User: What chemical problem does this site on the putative ABC transporter ATP-binding protein pose for a minibinder?
Target: MSAAPPDSDVLWARGIVKSHHGTPALRGVSLGVREGEMLAVTGPRGSGKSTLLGCLSAQLPVDEGEVWFHGAPVHTLGRSGREKLRRERFGYVGPEPQLVPELTARENVALPLLLAGAGHRAAHRAAGDWLERLDVAALAKLRPAELRQDLRQRIAVARALAAEPPVVFADDPTAPLHRDDREQVLRILASAARSHRLTLVLATHDPALARFADRTVRLVDGRLAADEADEADESAESAEPAEPAEPAADVAVAGN
Starting binder: RERMKRRIARIIAHLEDLSEILGIGSAEIFVKGDLVLVRPEDEPFTEEERAEFEREAEELMKQ

Predicted structure:
Amino acid sequence: MSAAPPDSDVLWARGIVKSHHGTPALRGVSLGVREGEMLAVTGPRGSGKSTLLGCLSAQLPVDEGEVWFHGAPVHTLGRSGREKLRRERFGYVGPEPQLVPELTARENVALPLLLAGAGHRAAHRAAGDWLERLDVAALAKLRPAELRQDLRQRIAVARALAAEPPVVFADDPTAPLHRDDREQVLRILASAARSHRLTLVLATHDPALARFADRTVRLVDGRLAADEADEADESAESAEPAEPAEPAADVAVAGN
Amino acid sequence: RERMKRRIARIIAHLEDLSEILGIGSAEIFVKGDLVLVRPEDEPFTEEERAEFEREAEELMKQ
């Protein structure tokens, strides 16, 4: 495997190891994500998906290995460097919406834009447009306490997209939603990412939801099932592969 | 005045708790009426931005 990230990969990780209080969560994960790609990370609960997204998104430092964003090392950043990276380049939605209770829905969606330096009018206009896309514009003036959980999650999705960050991380983003809403919210998230050419990294334990992605990798006990993914890619290789950069960066190599 | 001071403190505390999501170490916040403007402290408001925000808040209070 190349020691340097491919130019086409917006995110690139090699051999990342992470433990929580001595309990291993990632045991040498290598993968790359192409710019504009929607990647799904699947696997059972407890397989390390949230930890993987945390390391890739600079929420967590790695214990070993490397993480790179646009060819710049992330794994060498300190706390304030990671904060700045997340603020400027990443969007995030997790299983809990984590909205600011004292702010309205529109103010919550505007936060990433305000923090990126947008003026008040521009930020609130863009936030309003995102609320319309997610079919919650009528709720713009309400605060989180006045909203059901599914509506709070749609607002959190809008917040993650608001600044059109190069990469959006979605960690089990439909987990709090009623069954009827899960596919709709994910379809909206995926569609918005595609239309704005954003990279989306989606973690889900539900393989049916992974079908929205361009590519899927499976995480089991802190390791990617790269041999299974590589075997699937080898089977599809006879079907005219469209992008040759796939093999080096996007899937963990067995033995890392 | 006491109520507004408490609201601002709660907003600041929640923003600091969201550092993992929003990448905020600490933030400068300005509140006028129901409008809130937030900047990271290492990229604070300019005077031009503050003046524009105050004009917008006054216009919205008239509605």
């Amino acid at each position: 495997m190349s020691a340097a990230p491919p130019d086409s990969d917006v995110l690139w990780a090699r051999g990342i190891v992470k433990s929580h209080h001595g309990t291993p969560a990632l045991r040498g994960v290598s993968l790359g994500v192409r710019e504009g790609e929607m990647l799904a990370v699947t696997g059972p609960r407890g397989s390390g998906k949230s930890t993987l997204l945390g390391c890739l998104s600079a929420q967590l430092p790695v214990d070993e290995g490397e993480v790179w964003f646009h060819g710049a090392p992330v794994h060498t950043l300190g706390r304030s460097g990671r904060e700045k990276l997340r603020r400027e380049r990443f969007g995030y939605v997790g299983p809990e919406p984590q909205l600011v209770p004292e702010l309205t829905a529109r103010e919550n969606v505007a936060l990433p834009l305000l923090l990126a330096g947008a003026g008040h009018r521009a930020a609130h206009r863009a936030a309003g447009d995102w609320l319309e896309r997610l079919d919650v514009a009528a709720l713009a003036k309400l605060r989180p306490a006045e909203l059901r959980q599914d509506l709070r999650q749609r607002i959190a999705v809008a917040r993650a997209l608001a600044a059109e960050p190069p990469v959006v991380f979605a960690d089990d983003p439909t987990a709090p939603l009623h069954r009827d809403d899960r596919e709709q919210v994910l379809r909206i998230l995926a569609s918005a990412a595609r239309s704005h050419r954003l990279t989306l990294v989606l973690a889900t334990h539900d393989p049916a939801l992974a079908r929205f992605a361009d590519r899927t990798v499976r995480l089991v006990d802190g390791r990617l099932a790269a041999d299974e993914a590589d075997e699937a890619d080898e089977s599809a290789e006879s079907a005219e592969p469209a992008e040759p950069a796939e093999p080096a960066a996007d899937v963990a190599v067995a033995g890392n | 005045r006491e109520r507004m001071k408490r609201r601002i403190a709660r907003i600041i505390a929640h923003l600091e708790d969201l550092s993992e999501i929003l990448g905020i170490g600490s933030a400068e916040i300005f509140v006028k009426g129901d409008l809130v403007l937030v900047r990271p402290e290492d990229e604070p408001f300019t005077e031009e931005e503050r003046a524009e925000f105050e004009r917008e808040a006054e216009e919205l209070m008239k509605q």

Model: The site mixes greasy and charged surfaces. The target's Val100, Leu111 and Leu115 offer hydrocarbon to cover, while its Lys84, Arg87, Glu102 and Arg121 need water or polar partners. The binder meets them with two helices, a strand and connecting loops. All structures and outcomes here are computed predictions of the interface, not measurements.

User: What does threonine in place of the binder's Ser19 do?

Model: Ser19, in the first helix, hydrogen-bonds through the backbone to the target's Arg86. The swap is predicted to be harmless. Threonine keeps that bond and reaches the target's Glu83 with another, probably because it preserves the hydroxyl. With no clear gain, the starting design remains the running best.

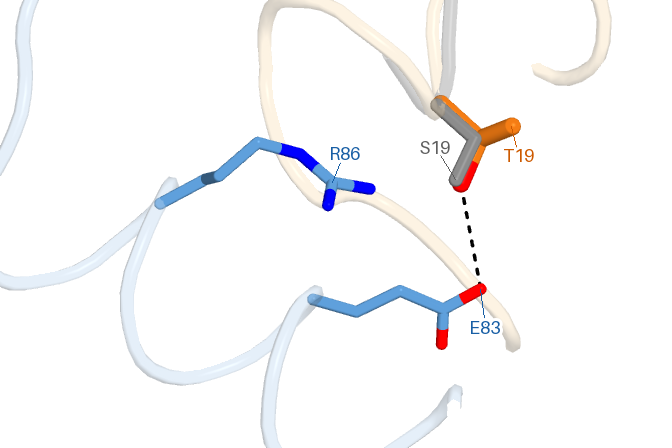
Threonine in place of Ser19 near the target's Glu83 and Arg86, with the old side chain gray, the new orange and target residues blue. Here and below, any dashes link polar atoms that lie close in one sampled model; a bond that most other predictions lack is treated as absent in the text.

User: And valine in place of Ile29?

Model: Ile29, on the binder's first strand, has no lasting contact with the target. This mutant is predicted to be helpful and becomes the running best. Valine stays clear of the target too, so contacts do not explain the gain.

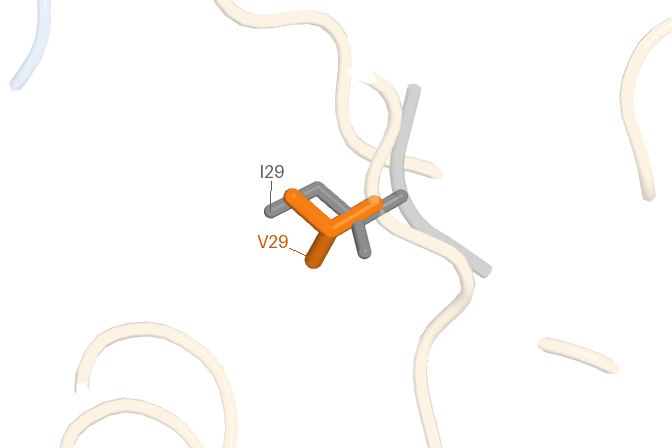
Valine in place of Ile29, with no target residue close enough to draw.

User: What about alanine in place of Pro40?

Model: Pro40, on the binder's second strand, rests against the target's Arg87 and Leu115. The prediction is that the swap is harmless, and it is not kept. Alanine holds Arg87 but loses Leu115, and the binder's Glu20 lets go of the target's Gln59. The proline ring seems dispensable.

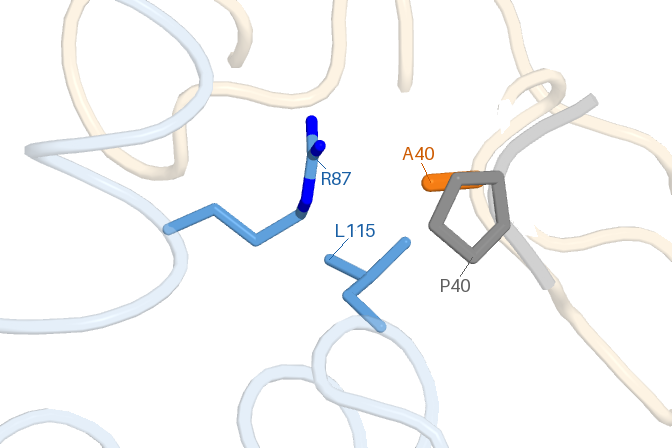
Alanine in place of Pro40, with the target's Arg87 and Leu115.

User: How about serine in place of Leu18 with histidine in place of Gly23?

Model: The binder's Leu18 lies against the target's Gln98, and Gly23, just past the first helix, makes a backbone hydrogen bond to the target's Arg87. Together the swaps are predicted to be very harmful, and no reliable binding arrangement emerges. Serine removes greasy surface and histidine may crowd the turn, but either could be responsible.

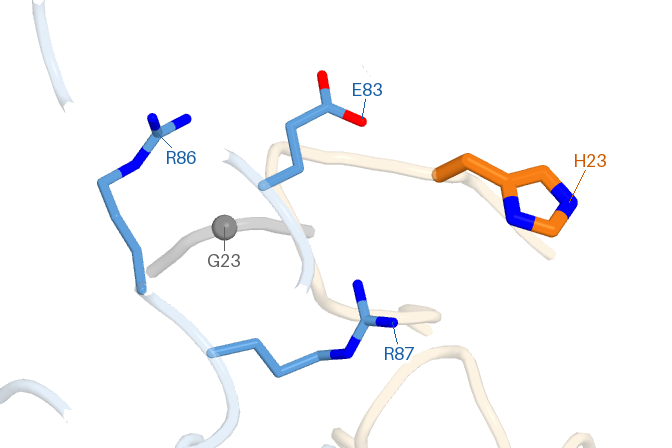
Histidine in place of Gly23, overlaid on the earlier pose, with the target's Glu83, Arg86 and Arg87.

User: And leucine in place of Glu20 with isoleucine in place of Leu35?

Model: The binder's Glu20 leans on the target's Gln59 and makes backbone hydrogen bonds to it and to Arg86, while Leu35, on the second strand, touches the target's His120. This pair is predicted to be harmless and is not kept. Both newcomers preserve those contacts, though the binder's Arg39 loses the target's Ala118 and its Phe53 loses His120. Backbone bonding probably explains why the acid is replaceable.

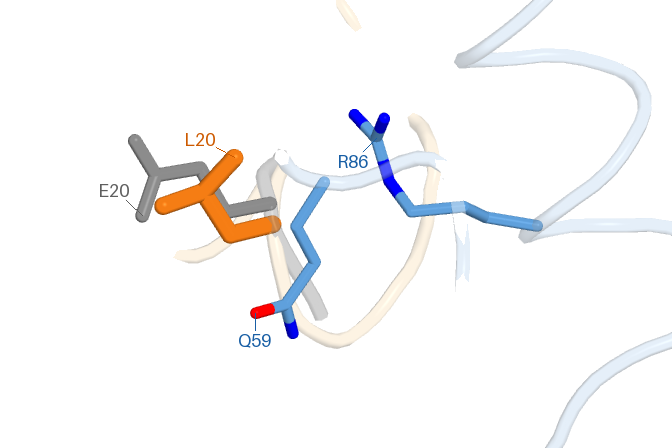
Leucine in place of Glu20, with the target's Gln59 and Arg86.

User: What follows from methionine in place of Ser19 and isoleucine in place of Pro40?

Model: In the running best, Ser19 hydrogen-bonds to the target's Glu83 and Arg86, and Pro40 meets the target's Arg87 and Leu115. The mutant is predicted to be severely harmful, with no dependable placement on the target. Since threonine and alanine are tolerated at these respective positions, extra bulk at either is a plausible cause.

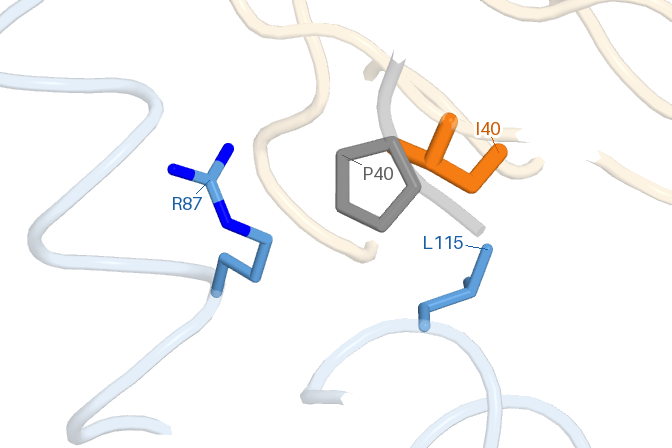
Isoleucine in place of Pro40, with the target's Arg87 and Leu115.

User: What about alanine in place of Asp34 with histidine in place of Arg39?

Model: Asp34, in a binder loop, grazes the target's Glu107. Arg39, on the second strand, lies along the target's Gly117 and hydrogen-bonds to the backbone of its Leu114 and Ala118. The combination is predicted to be harmful. Neither new residue holds on to the target, and the binder shifts. Histidine probably lacks arginine's reach to those backbone carbonyls, though its effect is not isolated.

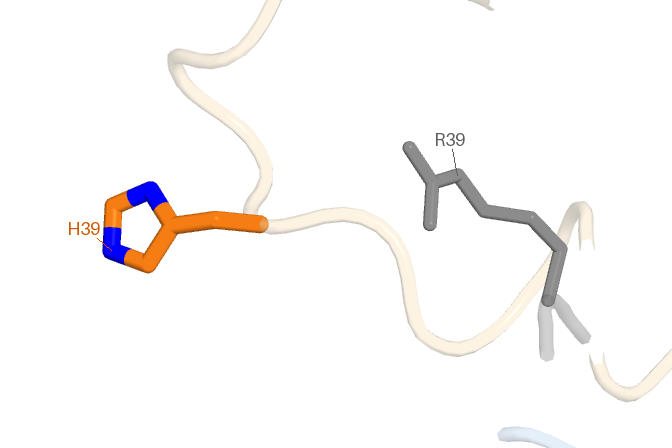
Histidine in place of Arg39, with the old binder overlaid on the new pose and no target residue close enough to draw.

User: And glutamine in place of Leu15 with tyrosine in place of Leu35?

Model: The binder's Leu15, in the first helix, covers the target's Leu111, and Leu35 touches the target's His120. These swaps are predicted to be very harmful, leaving the binder's position uncertain. A polar amide may suit the greasy patch poorly, or tyrosine may be too large where isoleucine fits.

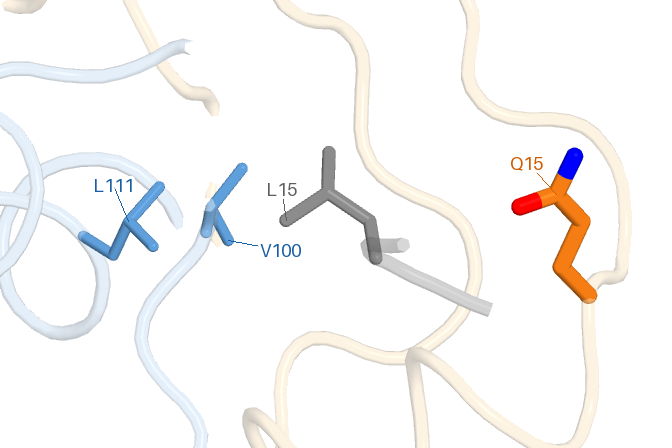
Glutamine in place of Leu15, overlaid on the earlier pose, with the target's Val100 and Leu111.

User: How does phenylalanine in place of Leu37 fare?

Model: Leu37, on the binder's second strand, sits against the target's His120. Harmless is the prediction, and the running best stands. The ring touches both His120 and the target's Leu114, and the binder's Glu56 gains a hydrogen bond to His120. Glu20 loses the target's Gln59, however, so gains and losses may cancel.

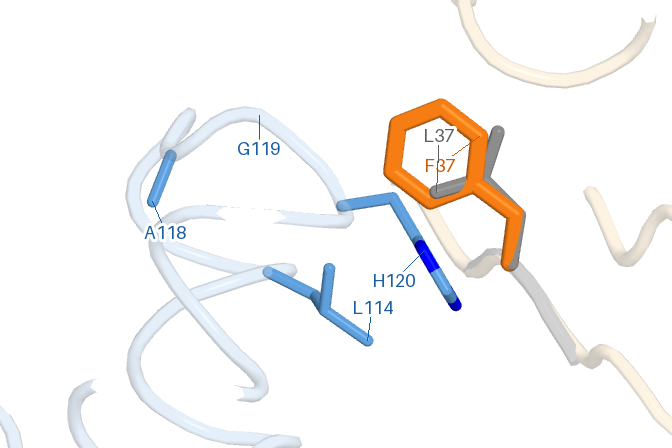
Phenylalanine in place of Leu37, with the target's Leu114, Ala118, Gly119 and His120.

User: And lysine in place of Ile12?

Model: Ile12 is in the binder's first helix but does not engage the target. The swap is predicted to be helpful and joins the running best. Lysine finds no target partner either. It may suit an exposed helix position better, but the contacts offer no explanation.

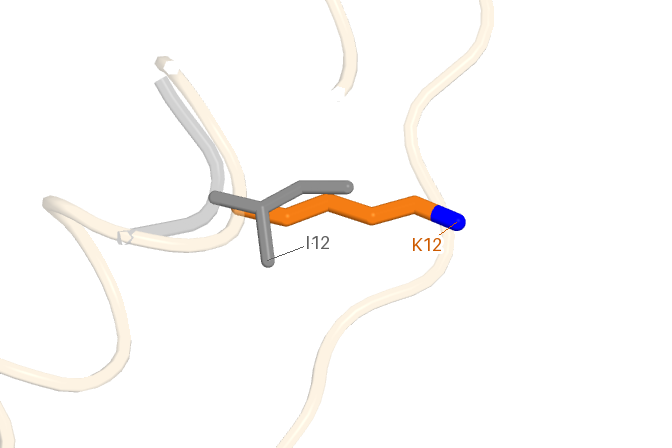
Lysine in place of Ile12, with no target residue close enough to draw.

User: What about alanine in place of Glu41 with proline in place of Phe45?

Model: Both lie in the loop before the binder's second helix, without persistent target contacts. Predicted to be helpful, this mutant becomes the running best. The new residues also stay off the target, while the binder's His14 gains a hydrogen bond to the target's Glu102. Proline might stiffen the loop, but neither swap can be credited separately.

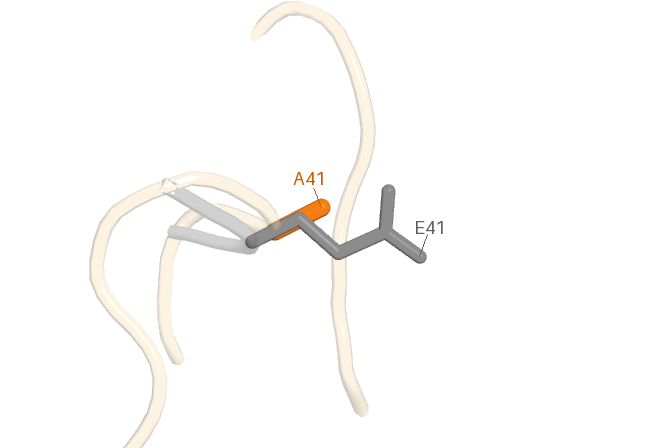
Alanine in place of Glu41, with no target residue close enough to draw.

User: What does tyrosine in place of Leu37 do?

Model: Leu37 now only brushes the target's Leu114. This swap is predicted to be strongly harmful. Tyrosine meets the target's His120, and the binder's Glu56 and Glu59 gain bonds to His120 and Arg121 respectively, but Arg39 loses the target's Leu114, Gly117 and Ala118. Because phenylalanine is tolerated, the hydroxyl may be what dislodges Arg39, although that comparison involves an earlier running best.

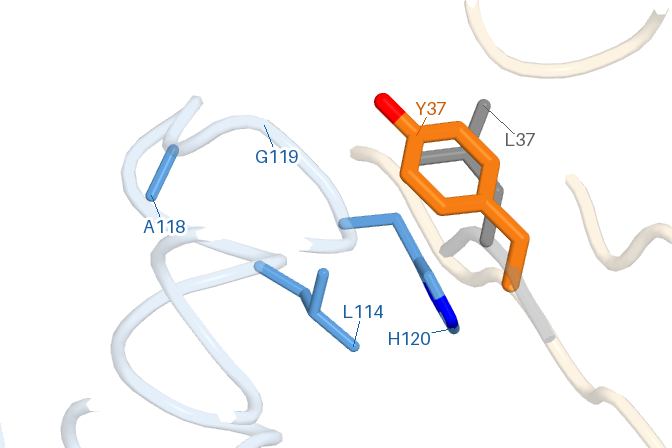
Tyrosine in place of Leu37, with the target's Leu114, Ala118, Gly119 and His120.

User: And aspartate in place of Ile11 with lysine in place of Glu20?

Model: The binder's Ile11 nestles against the target's Glu102 and Leu103, and Glu20 makes backbone bonds to the target's Gln59 and Arg86. The pair is predicted to be very harmful. Aspartate loses contact, and lysine merely rests on Gln59. The binder's Arg10 and His14 lose their bonds to Glu102, and Leu15 leaves the target's Leu111. Like charges could contribute at either site, aspartate near Glu102 or lysine near Arg86.

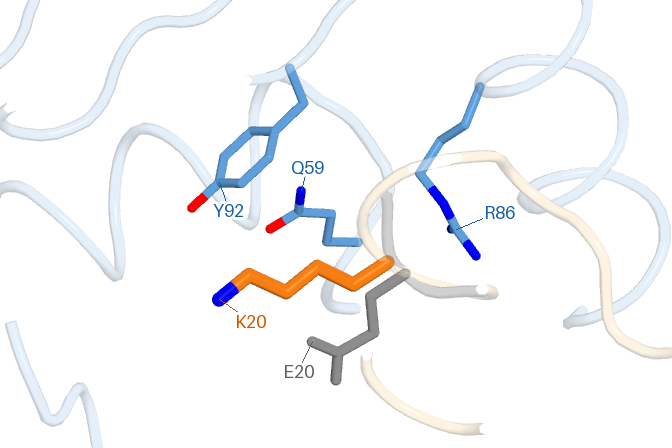
Lysine in place of Glu20, with the target's Gln59, Arg86 and Tyr92.

User: How about alanine in place of Leu18 with lysine in place of Glu56?

Model: Leu18 contacts the target's Gln98, and Glu56, in the binder's second helix, lies against the target's Arg121. Here the prediction is very harmful. Alanine scarcely reaches Gln98, lysine puts positive charge beside Arg121, and the binder's Ser19 loses the target's Glu83. Lost packing and repulsion are both plausible causes.

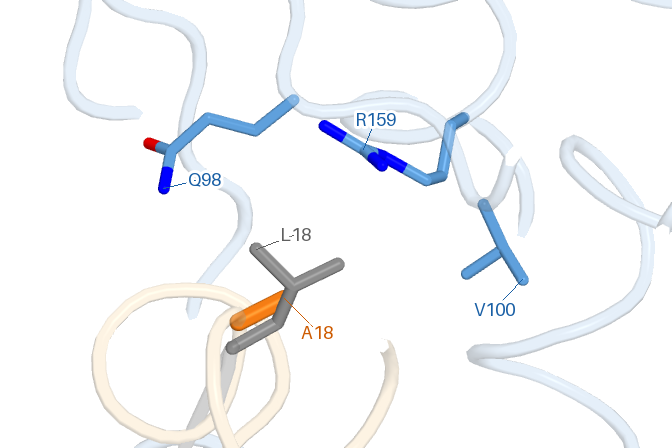
Alanine in place of Leu18, with the target's Gln98, Val100 and Arg159.

User: And lysine in place of Leu22?

Model: Leu22, at the end of the binder's first helix, covers the target's Leu115. On its own, this swap is predicted to be severely harmful. Lysine lies against the target's Arg159 instead, while the binder's Ser19, Glu20 and Ile21 lose contacts with the target's Glu83, Gln59 and Gln98. A positive charge in a greasy spot beside an arginine probably unsettles this helix end.

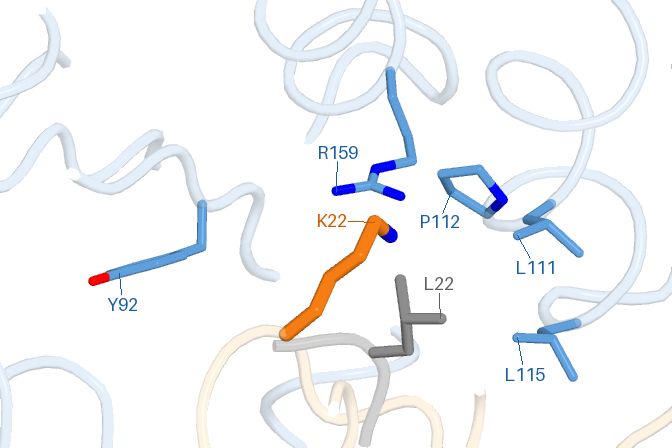
Lysine in place of Leu22, with the target's Tyr92, Leu111, Pro112, Leu115 and Arg159.

User: What about tyrosine in place of Leu37 with asparagine in place of Glu56?

Model: Leu37 lightly touches the target's Leu114, and Glu56 rests on the target's Arg121. The mutant is predicted to be very harmful. Tyrosine meets the target's His120, which asparagine only skims, and Arg39 again loses the target's Leu114 and Gly117. Tyrosine alone does similar damage, so this says little about asparagine.

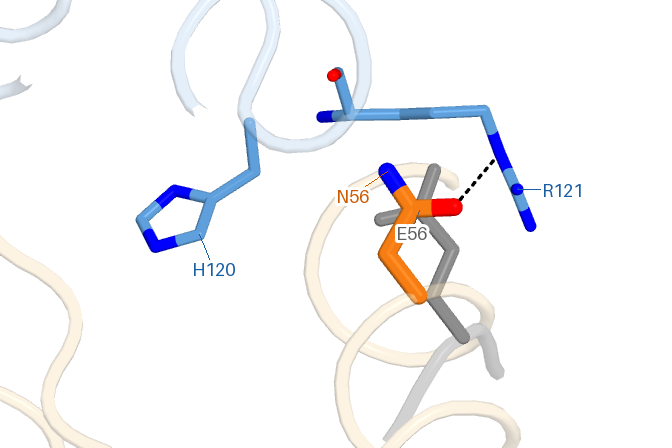
Asparagine in place of Glu56, with the target's His120 and Arg121.

User: And glycine in place of Asp34 with alanine in place of Pro40?

Model: Asp34 grazes the target's Glu107, and Pro40 touches the target's Arg87 and Leu115. The pair is predicted to be helpful and is carried forward. Glycine still skims Glu107, alanine keeps only Arg87, the binder's Glu56 gains the target's His120, and Ser19 loses the target's Glu83. Alanine alone makes little difference in an earlier design, so glycine may help by easing the loop or removing an acid near Glu107, but it is never tested alone.

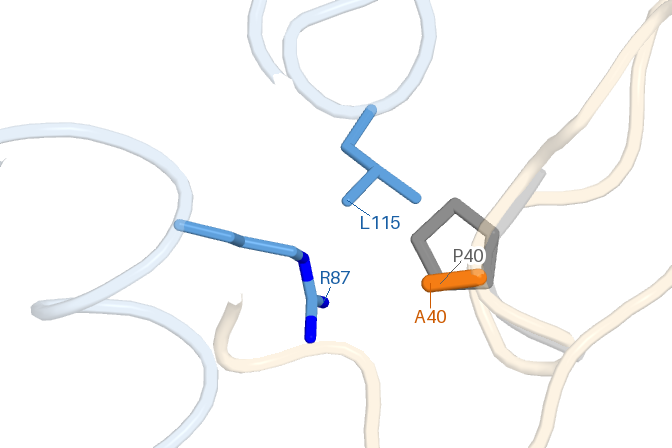
Alanine in place of Pro40, with the target's Arg87 and Leu115.

User: Which design is best overall?

Model: That last mutant, which is predicted to be far better than the start and has a confidently modelled interface. It carries Lys12, Val29, Gly34, Ala40, Ala41 and Pro45, mostly at positions with little or no target contact.
Final binder: RERMKRRIARIKAHLEDLSEILGIGSAEVFVKGGLVLVRAADEPPTEEERAEFEREAEELMKQ

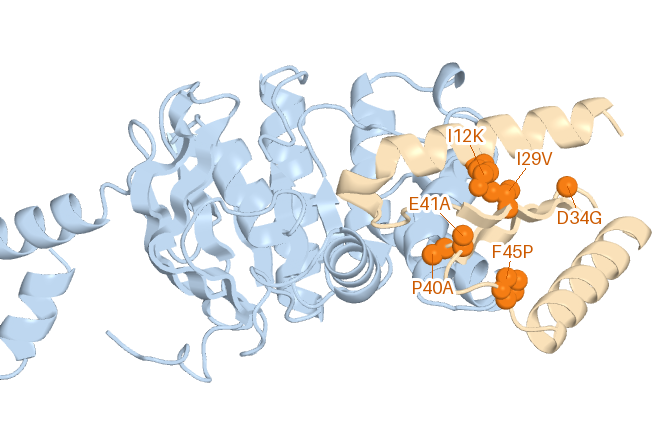
The final complex, with the target pale blue, the binder pale orange and side chains that differ from the start as orange spheres.

User: What does this target want from a binder?

Model: The predictions favor hydrophobic side chains along the first helix, at binder positions 11, 15, 18 and 22, facing the target's Leu103, Leu111, Gln98 and Leu115. Only position 22 is tested alone, and its contact is not evident in the final model. They also favor arginine at 39 for the target's backbone from Leu114 to Ala118, small residues at 19 and 40, and glycine kept at 23, though this evidence comes largely from paired swaps.

Around that core, the modelled interface matches charges: the binder's Arg10 with the target's Glu102, its Asp42 and Glu43 with Arg87 and Lys84, and its Glu56 and Glu59 near Arg121. The clearest things to avoid are lysine at 22 and tyrosine at 37. Less certainly, the predictions disfavor polar or shortened side chains on the helix's greasy face, and added charges that match their target neighbors in sign.